Researcher: The target is a biotin/lipoyl-containing protein from Actinomycetes, and the binder is a nanobody.

Target sequence: MKNEVVVPELGEGVTDGFVVVWLKEVGETIDAGEGLVEVMTDKANVEVPAPSSGTLAEILVEADMRVKVGQTLAVIDSSS

Starting nanobody, numbered straight along the chain rather than by an antibody scheme: QVQLVESGGGLAQAGGSLRLSCAASGRTSSILVIAWFRQPPGKEREFVAAGFWRSGNTYYADSVKGRFTISRDNAKNTVYLQMNSLKPEDTAVYYCAAIVDRGGKRRSWYDYWGQGTQVTVSS

Computed backbone of the complex, before any changes:
């Protein structure tokens, strides 16, 4: 099963930010709740957690790229 | 492990220009982002502009877009904020800040901060 990692709410009145750094690599096993990527806004630096356990299958947005709330950042493969 | 020192602040007239410098020293190879923030009198500190160290990509607050330009001299490990078309509302203490590659949890918004430089714009 593939689960999308999306940009969460980034704070009141904040609609976008940008990717600072990925904390995991493609192919790495992850647990639900682990930090995957840091997103910076004009108000906060937000660590985006894994929505599910599995393997980080794909990174869709590279570091330093602009993102919006709800945008898909990555795919987790939670089925073997 | 990174030190940041701002300079170039001062007094300007509305419509004028200033250029701020943020000199980085220490483990500068770990820097991912250098950003400028400002704190106007009696207000919360606010984001101004950011530059990604390696790619050179930039990001600006809407209030300064088109007037301010962030740039970098890689040979000097220095980031500049060129401030044009200055307005009285640009009056603030300006700070540079850095995000570095730590490989772990962050305890704060940015990892390192400079001491600040005062910019005053008179009408």
């Amino acid at each position: 099963m593939k689960n999308e990692v999306v940009v969460p709410e980034l704070g009141e009145g904040v609609t976008d930010g940008f990717v600072v750094v990925w904390l995991k690599e493609v192919g790495e096993t992850i647990d639900a709740g682990e930090g995957l990527v840091e997103v910076m806004t004009d108000k906060a630096n937000v660590e985006v957690p894994a929505p599910s356990s599995g393997t980080l299958a794909e990174i869709l947005v590279e570091a330093d790229m602009r993102v919006k709330v709800g945008q898909t950042l990555a795919v987790i493969d939670s089925s073997s | 492990q990174v030190q940041l020192v701002e300079s170039g602040g001062g007094l300007a007239q509305a419509g004028g220009s200033l250029r701020l410098s943020c000199a980085a020293s220490g483990r500068t190879s770990s820097i991912l982002v250098i950003a400028w923030f400002r704190q106007p009198p009696g207000k919360e500190r606010e984001f101004v502009a950011a530059g990604f160290w390696r790619s050179g990509n930039t990001y600006y607050a809407d209030s300064v877009k088109g007037r301010f330009t962030i740039s970098r001299d890689n040979a000097k490990n220095t980031v500049y904020l060129q401030m044009n078309s200055l307005k009285p509302e640009d009056t603030a203490v300006y700070y540079c800040a850095a995000i570095v590659d730590r490989g772990g949890k962050r305890r704060s918004w940015y990892d390192y901060w400079g001491q600040g430089t005062q910019v005053t714009v008179s009408s």

Modeller: Structures and outcomes here are all computed: a structure prediction model's interface score ranks each change in binding, and nothing is measured in a lab.

Researcher: The first candidate combines L32->A in CDR1, F52->E in CDR2, and I99->Y and Y110->L in CDR3. Where does it land relative to the working design?

Modeller: Below it, by prediction. In the working design L32 packs against the target's V21, F52 against F18 and D64, I99 against V20 and Y110 against M40. The model can't place the variant reliably, so its new contacts are unknown. F52->E probably hurts, since it swaps a greasy ring for a negative charge beside D64, but the four mutations can't be separated.

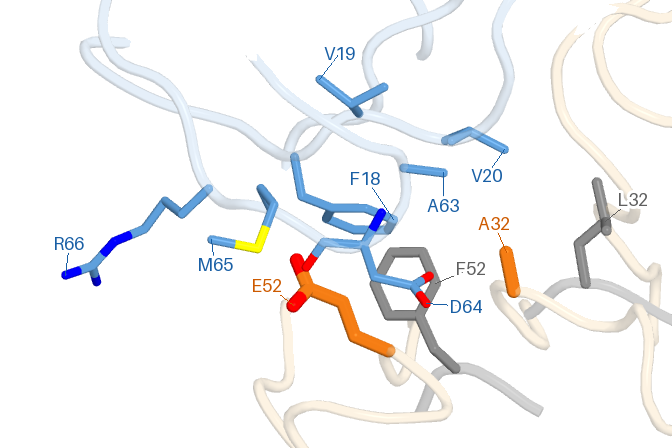
Close-up of F52->E and L32->A near the target's F18, V20 and D64, with the old side chains gray, the new ones orange and the target's residues blue. In every panel, a dashed line is a polar contact in that particular model; a bond that most other predictions lack is treated as absent in the text.

Researcher: Next is a single mutation in CDR2, S55->T. How is it predicted to bind compared with the working design?

Modeller: About as tightly, so the working design stays as it is. S55 hydrogen-bonds to the target's D64, and T55 does the same. Threonine keeps the hydroxyl, which probably explains the tie. The modelled contact between L32 and V21 drops out, with no visible cost.

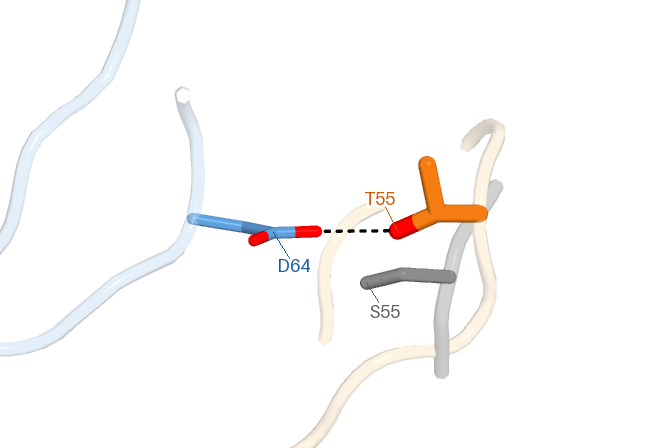
Close-up of S55->T beside the target's D64.

Researcher: I'm deciding whether to order the candidate with L32->V, S55->R, W109->T and Y110->I. Is it better or worse than the working design?

Modeller: Worse; predicted binding drops. W109, in CDR3, packs on the target's loop residues K43 and A44 and on neighbouring N45, while Y110 covers M40. The variant has no dependable placement. Threonine is much smaller than tryptophan and probably covers less of that loop, though any of the four mutations could be responsible.

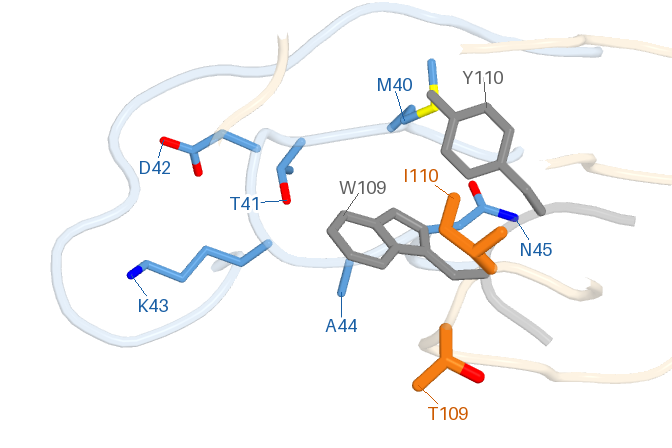
Close-up of W109->T and Y110->I near the target's M40, K43, A44 and N45.

Researcher: Now L32->M, F52->W, S55->T and Y59->I together. Where does that candidate land?

Modeller: Below the working design, by prediction. Y59 in CDR2 starts out packed on the target's F18 and R66, next to F52 on F18 and D64. The variant's pose is too uncertain to read. S55->T is neutral alone, so suspicion falls on the other three. Isoleucine removes an aromatic ring at 59, a possible part of the problem.

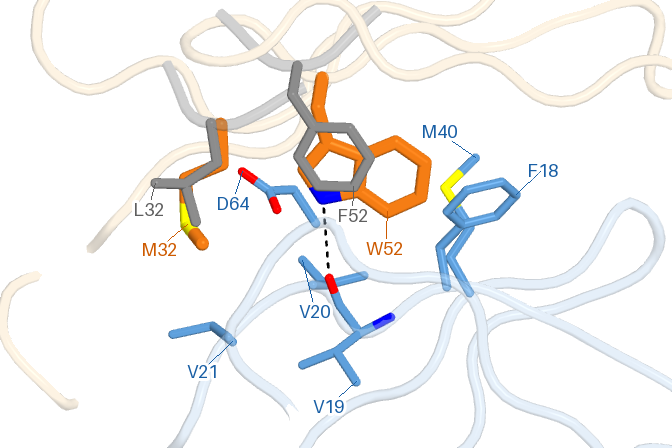
Close-up of F52->W and L32->M near the target's F18, V21 and D64.

Researcher: The next candidate has S55->Y and N57->Q in CDR2 plus R106->L in CDR3. Describe its binding against the working design.

Modeller: It's predicted to bind more weakly. R106 packs on the target's E38 and forms a salt bridge with it; leucine has no charge to do that. S55 also gives up its small hydroxyl side chain for a bulky ring, and N57 sits only at the edge of D64. Without a trustworthy pose, the blame can't be divided.

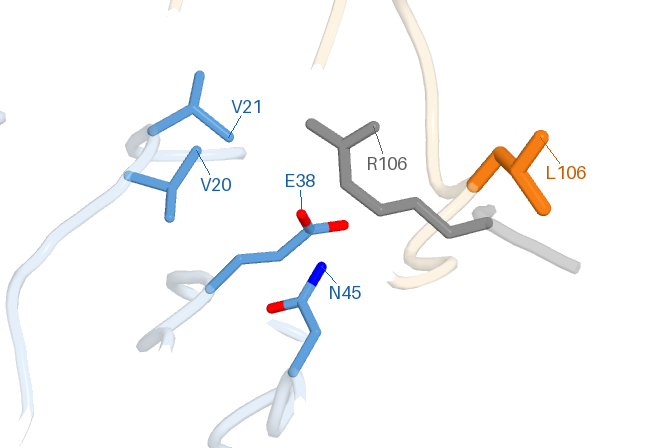
Close-up of R106->L, laid onto the earlier design's pose, near the target's E38 and N45.

Researcher: Suppose R106->D is made alone. Better or worse than the working design?

Modeller: Worse, according to the model. This one isolates the position: the positive partner of the target's E38 becomes a negative side chain. Repulsion between like charges is the likely reason, although the variant's own contacts can't be read.

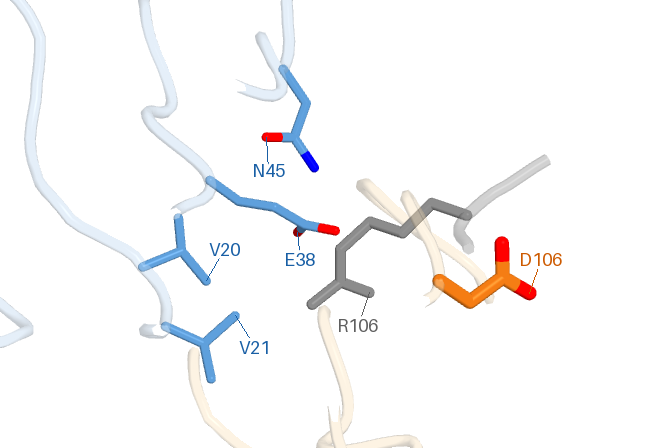
Close-up of R106->D, laid onto the earlier design's pose, near the target's E38.

Researcher: Here is a four-part candidate: S55->T, R106->Q, W109->Y and Y110->F. Where does it land?

Modeller: Above the working design, by prediction, so all four mutations carry forward. Y109 keeps W109's packing on the target's K43, A44 and N45, and its side chain adds hydrogen bonds to the backbone of T41, D42 and K43. F110 still packs on M40, and T55 still meets D64. Q106 gives up the salt bridge to E38, so that bond isn't essential here. Tyrosine's polar hydroxyl may help at 109, but the gain belongs to the group.

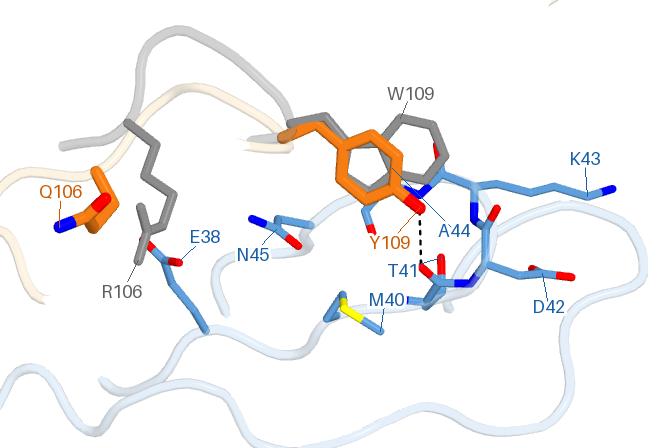
Close-up of W109->Y and R106->Q near the target's E38, T41, D42, K43 and N45.

Researcher: With those four in place, L32->S is tried alone in CDR1. How does it compare?

Modeller: It's predicted to bind far more weakly. L32 packs on the target's V21, one hydrophobic side chain against another. Serine is smaller and polar, so it probably can't replace that contact. No reliable pose shows where it ends up.

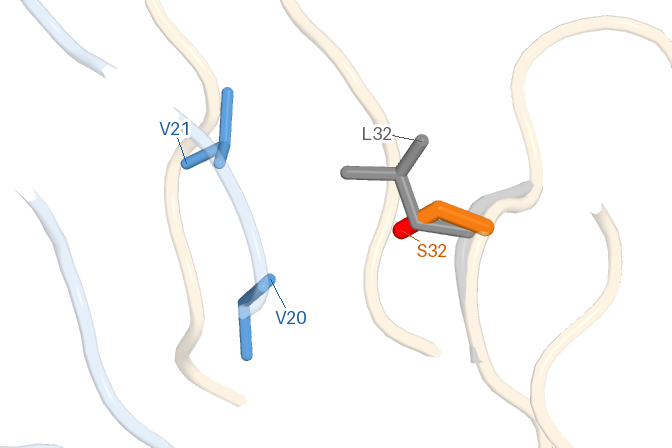
Close-up of L32->S, laid onto the earlier design's pose, near the target's V20 and V21.

Researcher: I'm weighing a candidate with V33->A in CDR1 and I99->V, G104->F and F110->Q in CDR3. Better or worse?

Modeller: Far worse, by prediction. I99 packs on the target's V20 and M40, and F110 also covers M40; V33 and G104 have only marginal contacts, with M40 and L23. Putting polar glutamine at 110 probably weakens the greasy patch around M40. The placement is unreliable, and the four effects stay tangled.

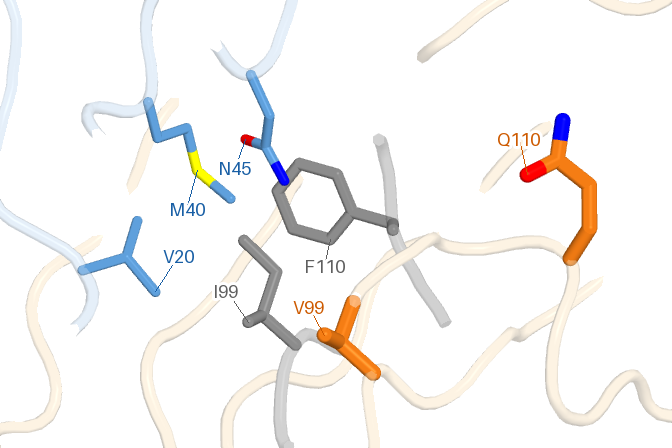
Close-up of I99->V and F110->Q near the target's V20 and M40.

Researcher: Next, Y59->W alone in CDR2. Where does it land relative to the working design?

Modeller: Above it, by prediction, and W59 is carried forward. Y59 packs only on the target's F18 in this design. W59 keeps that contact and also covers M40, T41 and D42. The larger aromatic surface is the likely reason. Nearby, V33 gains packing on M40 while I99 loses it.

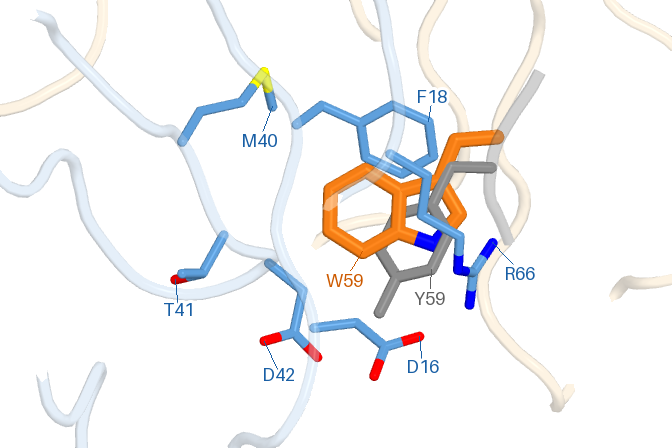
Close-up of Y59->W near the target's F18, M40, T41 and D42.

Researcher: What about restoring the arginine, Q106->R, by itself?

Modeller: It's predicted to bind about as well as the working design, so Q106 stays for now. Q106 only grazes the target's E47, and R106 makes no steady contact in its place. Y109 picks up packing on D42, but R107 loses a salt bridge with E38. With so little contact at 106 either way, a tie is unsurprising.

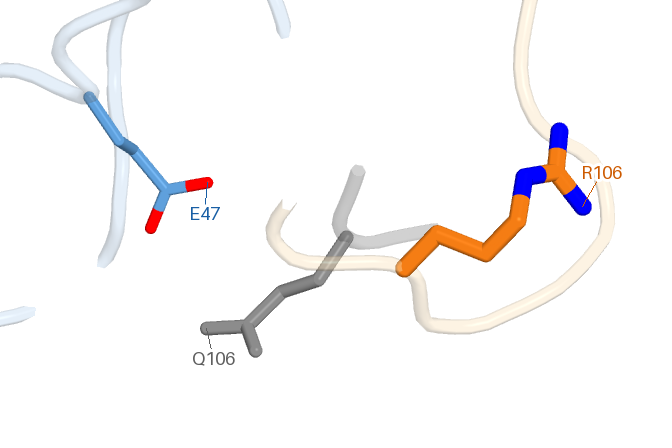
Close-up of Q106->R near the target's E47.

Researcher: I'm considering T55->S, W59->Y and Y109->E together. Is this candidate better or worse?

Modeller: Far worse, by prediction. T55 packs on and hydrogen-bonds to the target's D64, W59 spans F18 to D42, and Y109 grips the 41-45 stretch. The pose can't be trusted, so the contacts don't say which mutation matters most.

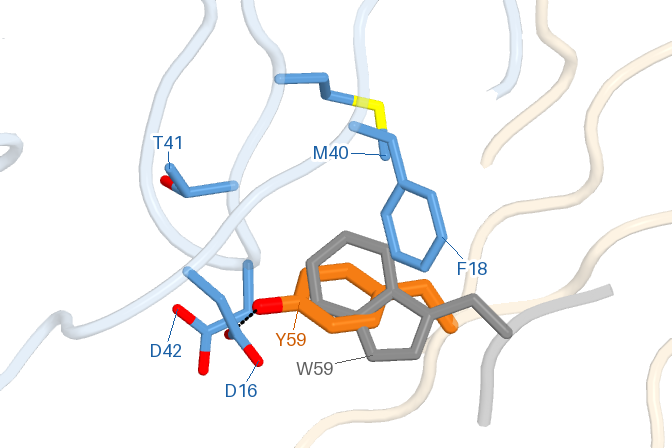
Close-up of W59->Y near the target's F18, M40, T41 and D42.

Researcher: Then take Y109->E alone. Where does that land?

Modeller: Far below the working design, by prediction. So this mutation is enough to cause a large drop without the other two. Glutamate lacks the aromatic ring that packs on the target's K43, A44 and N45, and it brings a negative charge near D42. Either could contribute; the variant's pose is too unsure to tell.

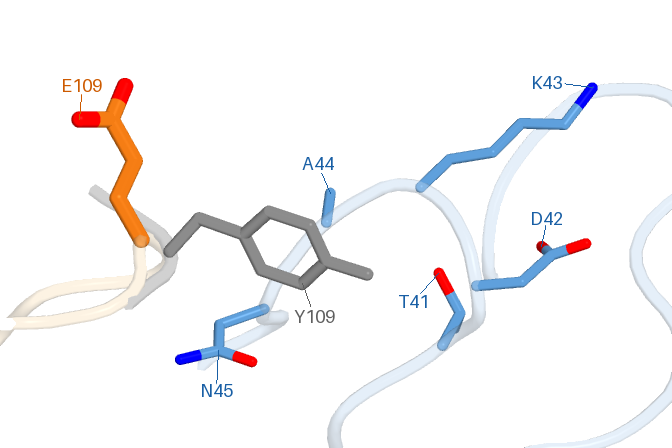
Close-up of Y109->E, laid onto the earlier design's pose, near the target's T41, D42, K43, A44 and N45.

Researcher: Next come T55->W, N57->V and W59->T in CDR2, with G104->F in CDR3. How does this candidate bind?

Modeller: Far more weakly than the working design, the model predicts. N57's side chain hydrogen-bonds to the backbone of the target's D64, which valine's hydrocarbon side chain can't do. W59->T also removes a broad aromatic surface. Both probably hurt, but there is no dependable pose, and T55->W and G104->F may matter too.

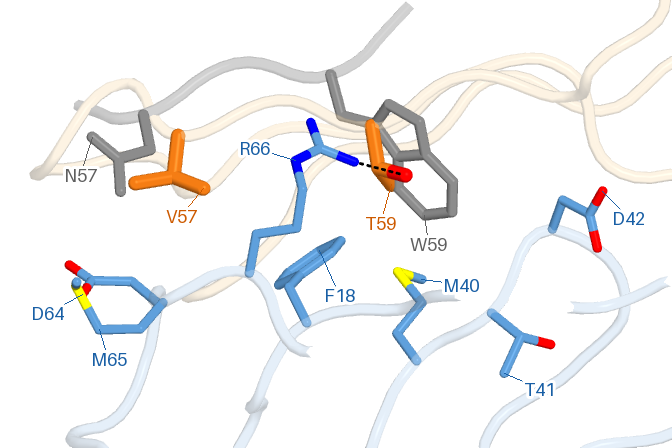
Close-up of W59->T and N57->V near the target's F18, M40, D42 and D64.

Researcher: And T55->I, W59->Y, G104->A and S108->P? Should I expect better or worse?

Modeller: Far worse, by prediction. Isoleucine can't supply the side-chain hydrogen bond that T55 makes to the target's D64, which is one plausible cause. G104 and S108 touch only the fringes, at L23 and N45, though proline could still stiffen the CDR3 loop. Nothing here isolates a culprit.

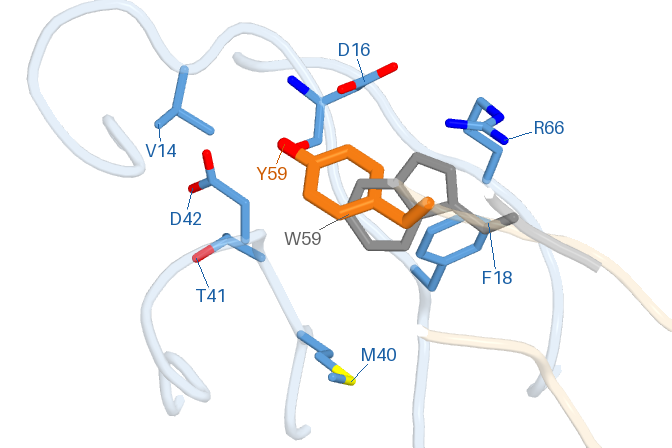
Close-up of W59->Y near the target's F18, M40, T41 and D42.

Researcher: This candidate pairs I34->V in CDR1 with D101->T and Q106->R in CDR3. Where does it land?

Modeller: Above the working design, by prediction, and all three mutations carry forward. The contacts don't explain it: neither 34 nor 101 steadily touches the target, before or after, and R106 doesn't either. Q106->R alone is neutral, so the gain seems to need I34->V, D101->T or some combination.

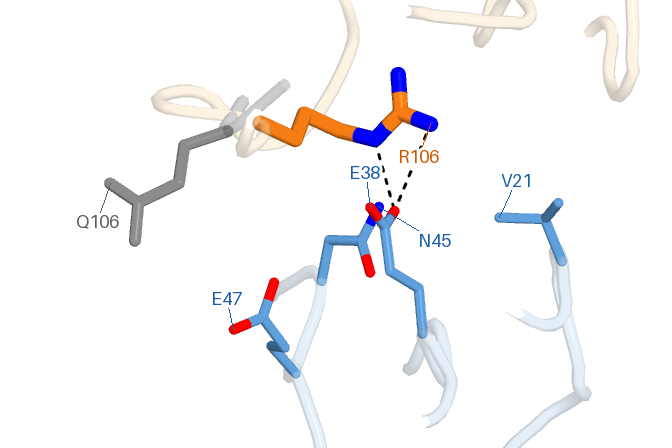
Close-up of Q106->R near the target's E38, N45 and E47.

Researcher: Now V34->I, T55->S, W59->Y and Y109->W, which bring back four starting residues. How does that compare?

Modeller: It's predicted to bind far more weakly. S55 keeps every D64 contact. Y59 still packs on the target's F18 and D42 and gains R66 and a hydrogen bond to D16, but loses M40 and T41. W109 loses the side-chain hydrogen bonds to the backbone of T41, D42 and K43. R54 in CDR2 also loses its salt bridge with E62 and its hydrogen bond to A63's backbone. Those losses fit the drop, but can't be ranked.

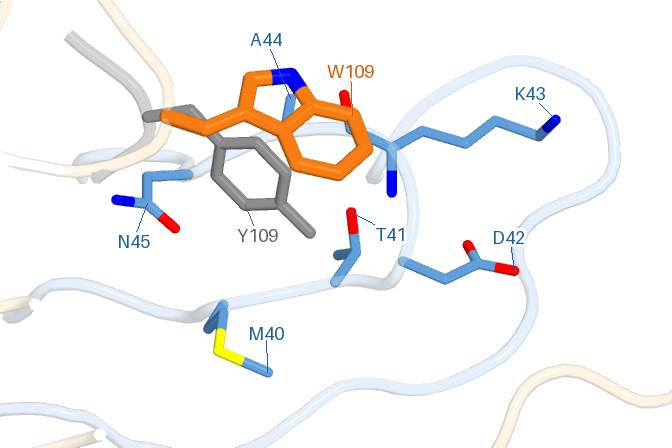
Close-up of Y109->W near the target's T41, D42, K43, A44 and N45.

Researcher: I'm deciding on V34->M, T55->S, W59->Y and T101->D. Better or worse?

Modeller: Worse, by prediction. S55 again holds D64, while Y59 keeps only the target's F18. V33 loses M40, and R54 loses E62 and A63. The smaller ring at 59 probably contributes, but 34 and 101 change too, without touching the target.

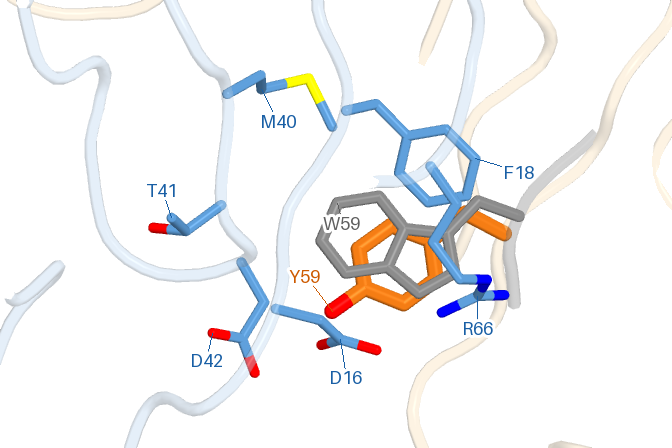
Close-up of W59->Y near the target's F18, M40, T41 and D42.

Researcher: Finally, L32->I, R106->K and F110->W. Where does this candidate land?

Modeller: Far below the working design, by prediction. That is hard to read from the mutated positions: I32 still packs on the target's V21, W110 still packs on M40, and K106 even gains a salt bridge with E47. The visible losses are elsewhere, at V33 with M40 and R54 with E62 and A63. A new salt bridge evidently doesn't guarantee a better prediction.

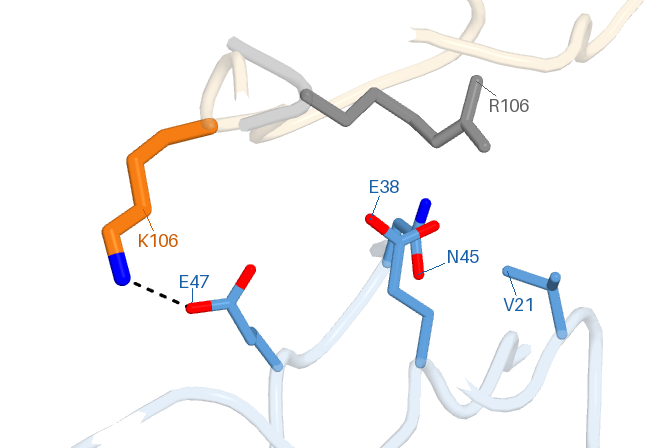
Close-up of R106->K near the target's E38 and E47.

Researcher: Which design comes out on top?

Modeller: The one carrying I34->V, S55->T, Y59->W, D101->T, W109->Y and Y110->F relative to the start, with R106 back to its original arginine. It's predicted to bind far better than the starting design, with moderate confidence in the interface.

Final sequence: QVQLVESGGGLAQAGGSLRLSCAASGRTSSILVVAWFRQPPGKEREFVAAGFWRTGNTWYADSVKGRFTISRDNAKNTVYLQMNSLKPEDTAVYYCAAIVTRGGKRRSYFDYWGQGTQVTVSS

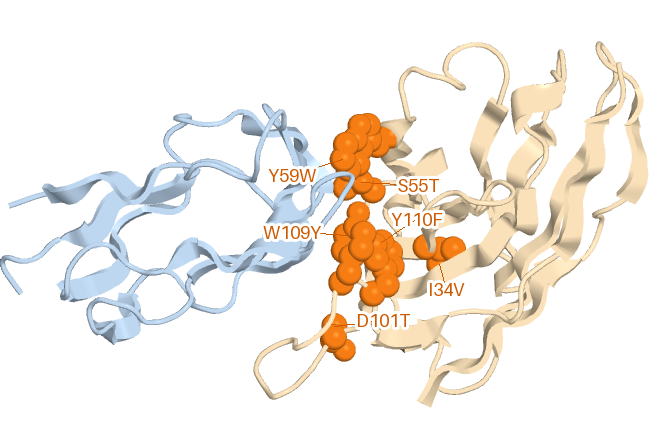
The whole final complex, with the target pale blue, the binder pale orange and the side chains that differ from the start shown as orange spheres.

Researcher: So what does this target want from a binder?

Modeller: The predictions favor an aromatic and hydrophobic face with a few well-placed polar contacts. At 59, tryptophan is the clearest gain, reaching the target's F18, M40, T41 and D42. At 109, they favor tyrosine, which packs on the 41-45 stretch and hydrogen-bonds to its backbone; glutamate there is strongly disfavored.

At 32, keep leucine against V21: serine alone is far worse, and the other replacements appear only in losing groups. Keeping F52, I99 and F110 hydrophobic also looks sensible, though their mutations are never tested alone.

Around D64, a small hydroxyl side chain suits 55, with serine and threonine near equals, and N57 is worth keeping. R54 can pair with E62 when the pose allows it.

At 106, avoid aspartate near E38. Arginine and glutamine score alike in the one direct comparison, so a positive charge there seems optional. Treat 34 and 101 cautiously: they may matter without touching the target, and the contacts don't say why.